Mutating an antibody against a Kingella kingae protein

The target is the hydrogen peroxide-inducible genes activator from Kingella kingae.

Target sequence: MDITQLKAFITVAHTQNLTQAAEKLFLSQPAVSAQIKAIENDVGTPLFTRTNNGMQLTRAGEVLLPEAESLLQHKHRLEVFAQTLSEHYVQNIQLGLIHPINSNKVSVLTQHIMQT

Starting antibody Fv, with the heavy chain (HC) and light chain (LC) each numbered sequentially: VH: QVQLQESGPGLVKPSETLSLTCTVSGGSISSKNYAWGWIRQPPGKGLEWIGSILNSGRARYNPSLKSRVTISVDTSKNQFSLKMNSMTAADTAVYYCARSLSLSDFSDVDFFFVSFEYWGQGTLVTVSS VL: QSALTQPPSVSGAPGQRVAISCTGSSAKIRRWTNVHWYQQLPRTAPKLLIYGNEFRPSGVPDRFSGSQSGTSASLVITGLQPEDEADYFCQSYDFKDDDLVFGTGTKVTVL

Modelled complex:
Amino acid sequence: MDITQLKAFITVAHTQNLTQAAEKLFLSQPAVSAQIKAIENDVGTPLFTRTNNGMQLTRAGEVLLPEAESLLQHKHRLEVFAQTLSEHYVQNIQLGLIHPINSNKVSVLTQHIMQT
Amino acid sequence: QVQLQESGPGLVKPSETLSLTCTVSGGSISSKNYAWGWIRQPPGKGLEWIGSILNSGRARYNPSLKSRVTISVDTSKNQFSLKMNSMTAADTAVYYCARSLSLSDFSDVDFFFVSFEYWGQGTLVTVSS
Amino acid sequence: QSALTQPPSVSGAPGQRVAISCTGSSAKIRRWTNVHWYQQLPRTAPKLLIYGNEFRPSGVPDRFSGSQSGTSASLVITGLQPEDEADYFCQSYDFKDDDLVFGTGTKVTVL
Repeated sequence: MDITQLKAFITVAHTQNLTQAAEKLFLSQPAVSAQIKAIENDVGTPLFTRTNNGMQLTRAGEVLLPEAESLLQHKHRLEVFAQTLSEHYVQNIQLGLIHPINSNKVSVLTQHIMQT
Repeated sequence: QVQLQESGPGLVKPSETLSLTCTVSGGSISSKNYAWGWIRQPPGKGLEWIGSILNSGRARYNPSLKSRVTISVDTSKNQFSLKMNSMTAADTAVYYCARSLSLSDFSDVDFFFVSFEYWGQGTLVTVSS
Repeated sequence: QSALTQPPSVSGAPGQRVAISCTGSSAKIRRWTNVHWYQQLPRTAPKLLIYGNEFRPSGVPDRFSGSQSGTSASLVITGLQPEDEADYFCQSYDFKDDDLVFGTGTKVTVL
């Protein structure tokens, strides 16, 4: 189960239509259908039923959907947080390397940053 | 630090085309992690999304404006631009460019997470004869 | 149907709590949506205040909090400060109409 499969699942759940989902994902309809089949195999039960009104969530699909959305929400938060790490880490290293200070002061500062 | 600056004419005649440019500094428009957007605000009113673009040139537009809006990116100049045809008095607004974190391909799921974290200062565009 | 509805204004004394609602108009909007909030001080660009319903960017005070329930989202300001007097906008994505939609805006007045 991967992020591409989860995005396909969420998109089909919202559009209720494989063709519209494919357009929104910039994929072919067969590719979207394959992603849905793959996640259904991983879960071990159908997540959609095909009706005359399009793709409808099963009960399992209805239970999975908010969990899949929550996962992507937290992945996004991690990506936002990760933007700050390179600036913070680089600034602290540059502070220690720019100044001609003794190695004890650099070691103490580096150890404090790593522990926090 | 990333900074965005709008540039273009402050006055446009009715029926003419608005052309605005956003210059990005302190960062790269070629990054696959970001999307670049245009948002406008009529004086004393709320915000309206115009559209957003990836470095690849893939774009999404406000459906009510789509027929007369084009957004483009110029990676060599670190800029992206807005063209809006057939301007009317109703298009008088402050125009902002902005950056958002994107999940790379502009799928609709990615748009649930689109928020605009860095904004330009805005430029007032008045449509008057 | 493409706008998010907010109260036009709310007010409170310094130190008090104010809440701003943001309500979707679409019957197809699920209980869980991603709502973002912006603060706009007079004559300035908007500033991202809350993203993903509840997360604060670095530098935003913890007296600002967001939540979402059903088709409604809420921004809460506790310990209201004079500098919080501003316009506040919610924003979400309308999946049906393929539109990034801002709320109608709420003016917060500090008494």

Every structure and binding effect here is a computer prediction, not a measurement.

The first round changes HC Asp108, which forms a salt bridge with target Lys24, to Gly. The mutant is predicted to bind much more tightly and becomes the baseline. Gly hydrogen-bonds to Lys24 backbone to backbone, while HC Asp105 and HC Ser107 gain polar contacts with target Lys7. Glycine's flexibility may let this loop, CDR-H3, settle into a better fit.

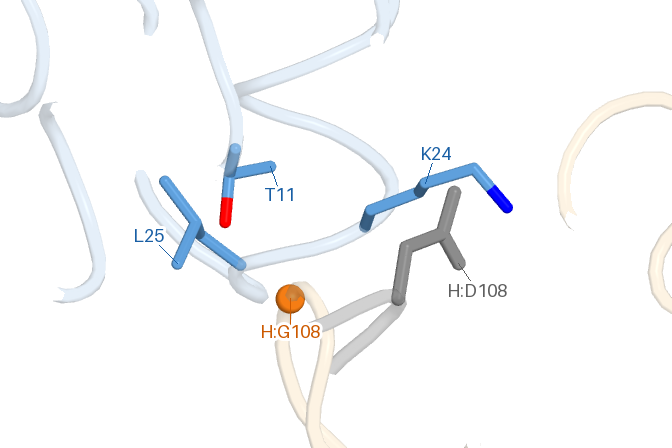
HC Asp108 to Gly (old side chain gray, new orange), near target Thr11, Lys24 and Leu25 (blue). The close-ups each come from a single predicted structure, whose polar contacts are dashed; some don't hold up in repeat predictions, and the text doesn't count them.

Round two takes HC Gly108, with its backbone bond to target Lys24, to Phe. The modelled interaction gets much weaker. The ring reaches target Thr11 and His14, but the antibody shifts and both new polar contacts with Lys7 disappear. The position seems best served without a side chain.

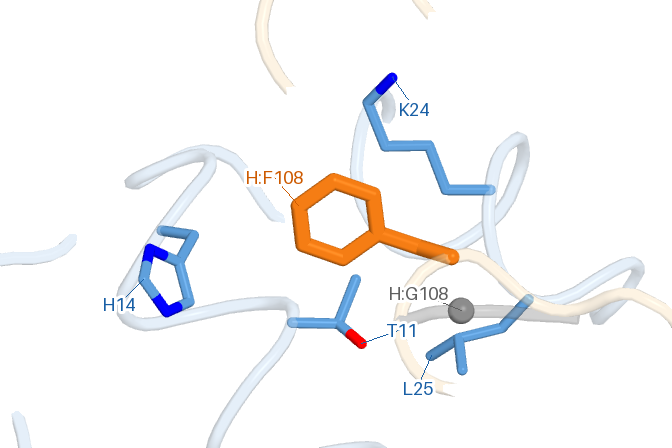
HC Gly108 to Phe, near target Thr11, His14, Lys24 and Leu25.

Round three pairs HC Val109 to Gly with LC Phe55 to Asp. Val rests against target Ile10 and Thr11, and Phe against target Arg77. The pair is predicted to be strongly deleterious. Asp forms a salt bridge with Arg77, but Gly only grazes Thr11 and the antibody moves. The charge pair probably cannot repay the lost packing.

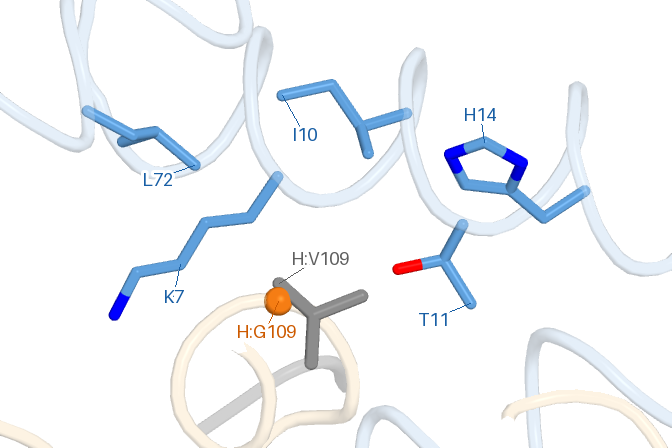
HC Val109 to Gly, near target Lys7, Ile10 and Thr11.

In round four, HC Phe113, which lies against target Leu72, Gln73 and His76, becomes Tyr. This is predicted to be neutral, so Phe stays. Tyr touches the same residues, suggesting that its hydroxyl adds little.

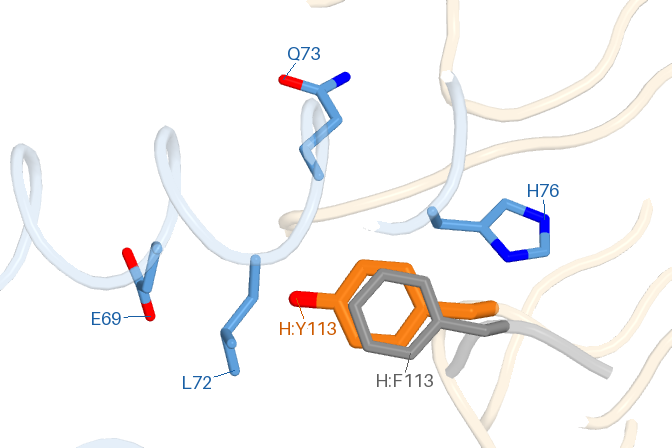
HC Phe113 to Tyr, near target Glu69, Leu72, Gln73 and His76.

Round five mutates HC Ser102 to Pro and LC Ser58 to Ala. Neither serine touches the target consistently. The modelled interaction gets stronger, and both mutations join the baseline. Pro meets target Val80 and Gln83, and its backbone hydrogen-bonds to target His76, while Ala makes no lasting contact. Proline may stiffen the loop usefully, though this round cannot separate the two mutations.

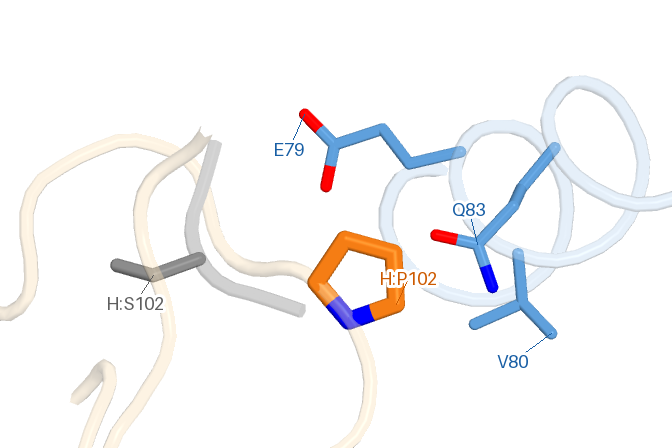
HC Ser102 to Pro, near target Glu79, Val80 and Gln83.

Round six changes HC Pro102, now touching target His76, Val80 and Gln83, to Asp. The variant is predicted to bind more weakly. Asp leans on His76 but loses the backbone bond and the other packing, which supports a role for proline's shape.

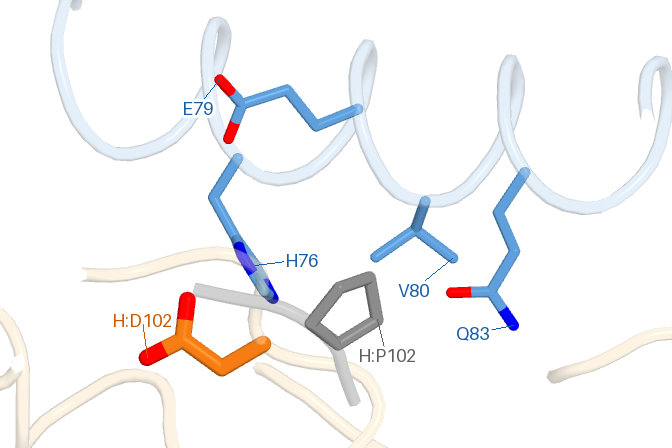
HC Pro102 to Asp, near target His76, Glu79, Val80 and Gln83.

Round seven combines HC Ser104 to Pro with LC Phe95 to Arg. Ser brushes target Lys7, Lys75 and Glu79, while Phe sits against target His14, Thr15 and Lys24. Predicted binding is much weaker. No reliable structure of the complex emerges, so contacts cannot explain why.

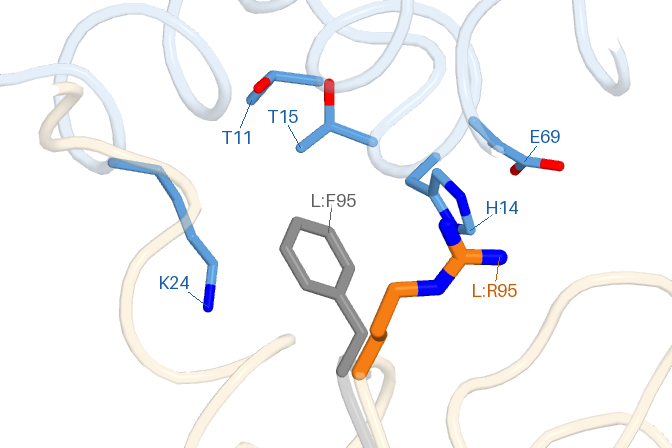
LC Phe95 to Arg, overlaid on the baseline's pose, near target His14, Thr15 and Lys24.

In round eight, HC Leu101, which covers target His76 and Val80, becomes Arg. The mutation is predicted to be strongly deleterious. Arg keeps only Val80, and neighboring HC Pro102 loses its bond to His76. A long, charged side chain seems a poor substitute for compact hydrophobic packing.

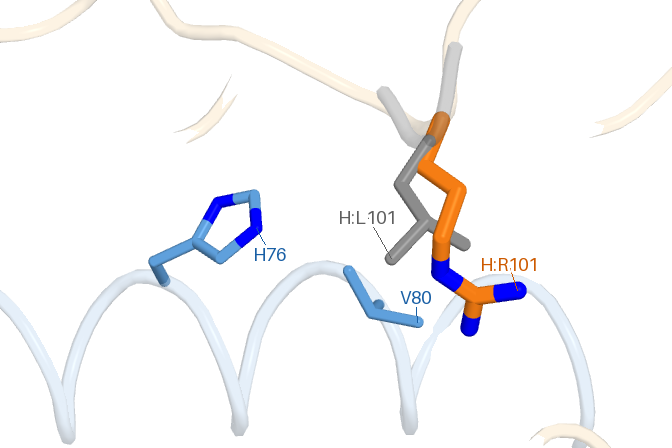
HC Leu101 to Arg, near target His76 and Val80.

Round nine takes HC Leu103, also in contact with target His76, to Thr. The modelled interaction is essentially unchanged, and Leu stays. Thr makes no persistent contact, so this bit of packing appears dispensable.

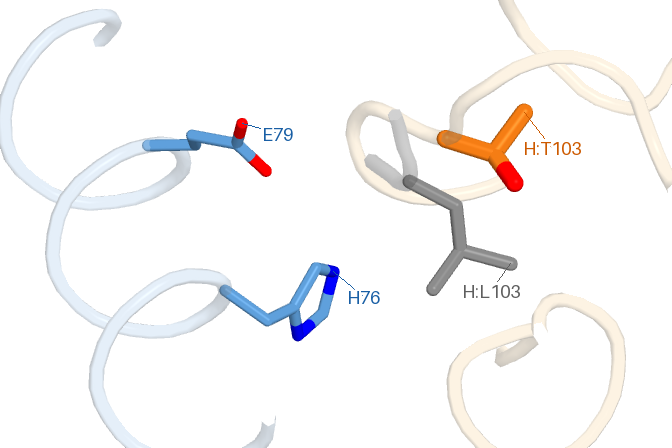
HC Leu103 to Thr, near target His76 and Glu79.

Round ten tries HC Leu101 to Val with HC Ser107 to Met. Leu touches target His76 and Val80; Ser hydrogen-bonds to target Lys7 and lies against target Leu25 and Phe26. This design is predicted to bind more weakly. Val keeps only Val80, Met only Leu25, and HC Pro102 again loses its bond. Val may be too short to reach His76, though either mutation could be responsible.

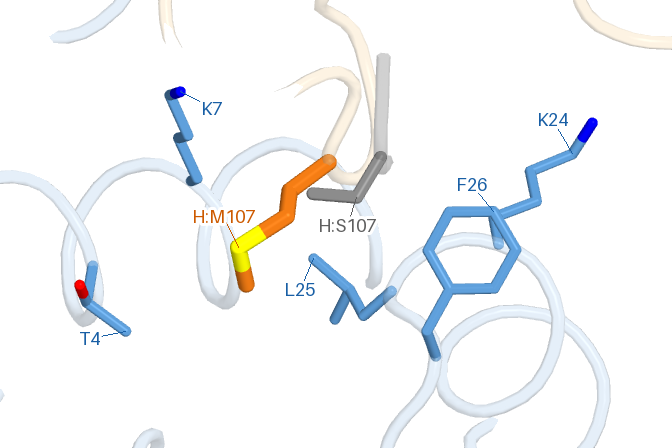
HC Ser107 to Met, near target Lys7, Leu25 and Phe26.

Round eleven changes LC Tyr51 to Arg and LC Phe95 to Leu. Tyr, a framework residue, spans target His76, Arg77 and Val80, while Phe meets target His14, Thr15 and Lys24. The modelled interaction gets far weaker. Arg hardly reaches Val80, Leu keeps only His14, and the antibody shifts, with HC Leu101 losing its contacts. Losing the tyrosine ring may unsettle that whole patch, but its effect is not isolated.

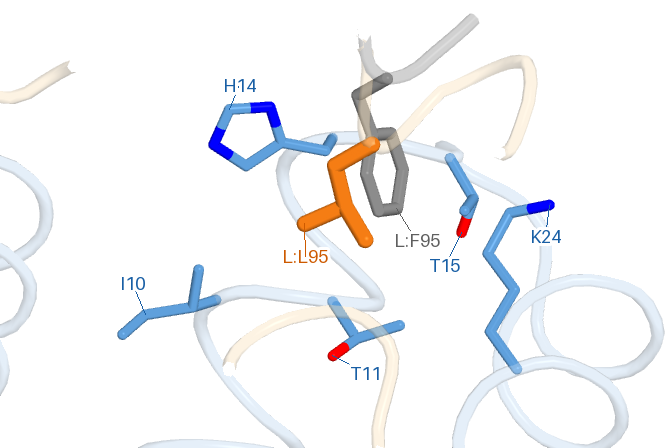
LC Phe95 to Leu, near target His14, Thr15 and Lys24.

Round twelve pairs the same LC Phe95 to Leu with HC Val109 to Tyr, replacing the valine on target Ile10 and Thr11. The combination is predicted to be beneficial and becomes the baseline. Tyr spans target Lys7, Ile10 and Leu72, while Leu contacts target Thr11, His14 and Lys24, hydrogen-bonding to the last through its backbone. The larger Tyr plausibly fills space between the target helices, but the credit belongs to the pair.

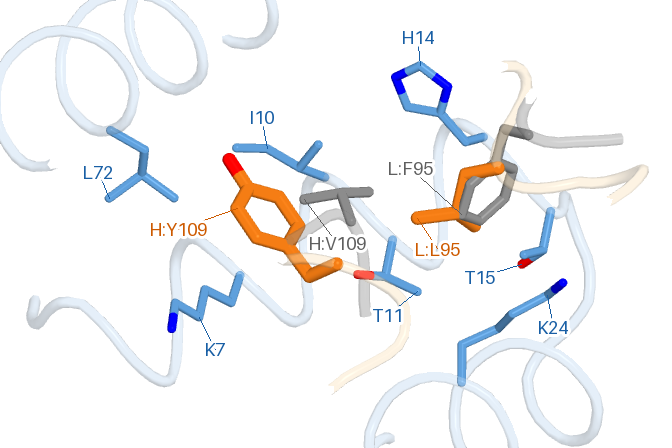
LC Phe95 to Leu and HC Val109 to Tyr, near target Lys7, Ile10, His14, Lys24 and Leu72.

Round thirteen mutates LC Arg30 to Gly and LC Tyr51 to Trp. Arg forms a salt bridge with target Glu62, and Tyr covers target His76, Arg77 and Val80. The result is predicted to bind much more weakly. The salt bridge vanishes, Trp misses His76, and the repositioned antibody loses the backbone bonds of HC Pro102 and HC Gly108. Both the missing charge and the bulkier ring could contribute.

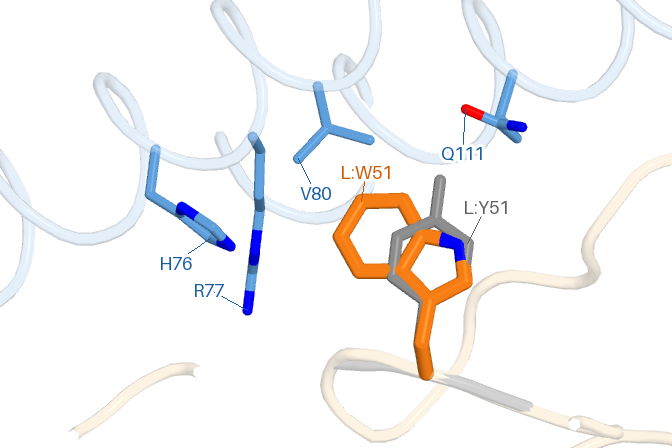
LC Tyr51 to Trp, with the baseline overlaid on the new pose, near target His76, Arg77 and Val80.

In round fourteen, HC Phe112, which rests on target His14, becomes Gly. Predicted binding weakens sharply. Gly has no stable contact with the target, suggesting that the ring against His14 is an important anchor.

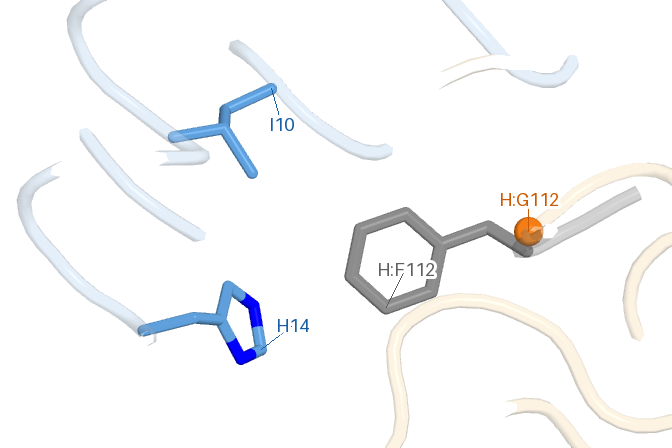
HC Phe112 to Gly, near target Ile10 and His14.

Round fifteen changes HC Phe113, still against target Leu72, Gln73 and His76, to Gln. This is predicted to be highly deleterious. Gln holds none of those contacts, and HC Phe112 also leaves target His14. Since Tyr is tolerated here, an aromatic ring is probably what matters.

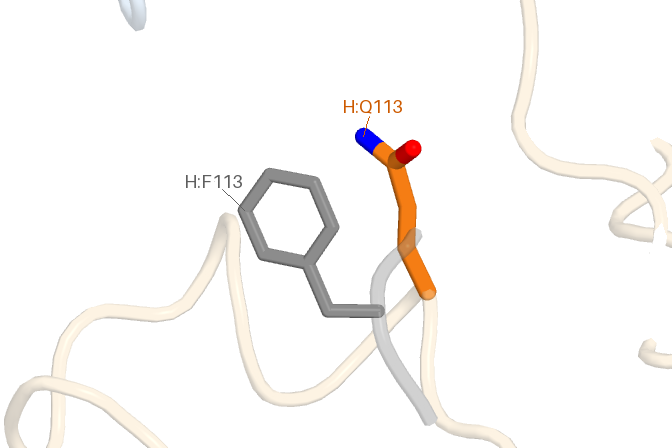
HC Phe113 to Gln, with the baseline overlaid on the new pose and no target residue near enough to draw.

Round sixteen takes HC Arg58, which lies against target Phe26, to Met. The mutation is predicted to be neutral, and Arg stays. Met keeps the contact, which likely depends more on a long side chain than on charge.

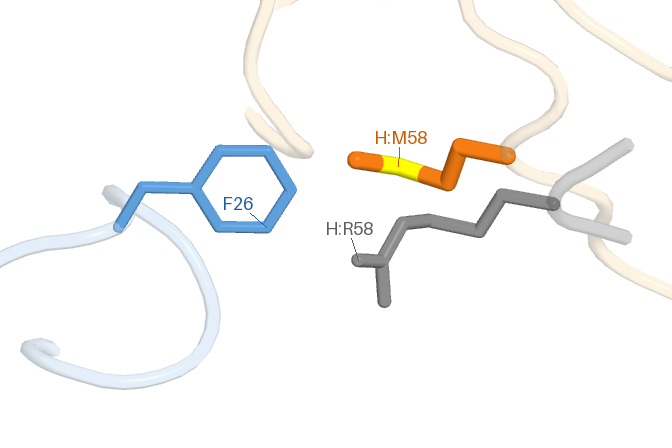
HC Arg58 to Met, near target Phe26.

The best design overall is the baseline from round twelve, predicted to bind much more tightly than the starting antibody. It carries HC Ser102 to Pro, HC Asp108 to Gly, HC Val109 to Tyr, LC Ser58 to Ala and LC Phe95 to Leu.

Final sequence: VH: QVQLQESGPGLVKPSETLSLTCTVSGGSISSKNYAWGWIRQPPGKGLEWIGSILNSGRARYNPSLKSRVTISVDTSKNQFSLKMNSMTAADTAVYYCARSLPLSDFSGYDFFFVSFEYWGQGTLVTVSS VL: QSALTQPPSVSGAPGQRVAISCTGSSAKIRRWTNVHWYQQLPRTAPKLLIYGNEFRPAGVPDRFSGSQSGTSASLVITGLQPEDEADYFCQSYDLKDDDLVFGTGTKVTVL

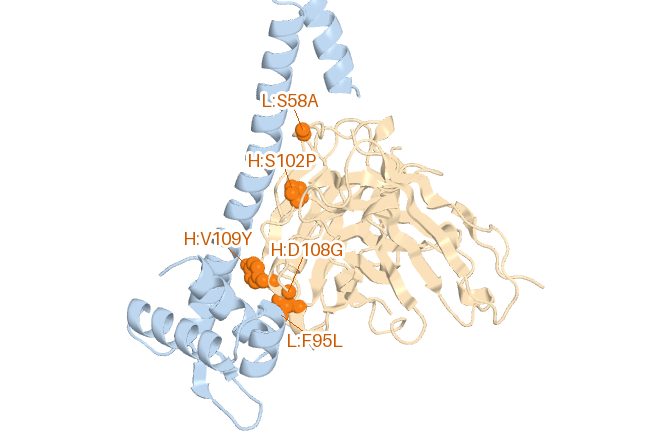
The final complex, with the target pale blue, the antibody pale orange and side chains that differ from the start as orange spheres.

Against this target, the predictions favor well-fitted hydrophobic and aromatic side chains on two helical patches. Along target Leu72 to Val80, that means Leu at HC 101, Phe or Tyr at HC 113, and probably Tyr at LC 51. Around target Lys7 to His14, it means Phe at HC 112, plus Tyr at HC 109 together with Leu at LC 95. They also favor Pro at HC 102 and Gly at HC 108, whose backbones hydrogen-bond to target His76 and Lys24. HC 58 and HC 103 look more forgiving.

The predictions argue against removing the rings at HC 112 and HC 113, adding bulk at HC 108, or putting charged residues in place of those that pack around target His76 and Val80. Here, an extra salt bridge appears to be worth less than a loop that fits.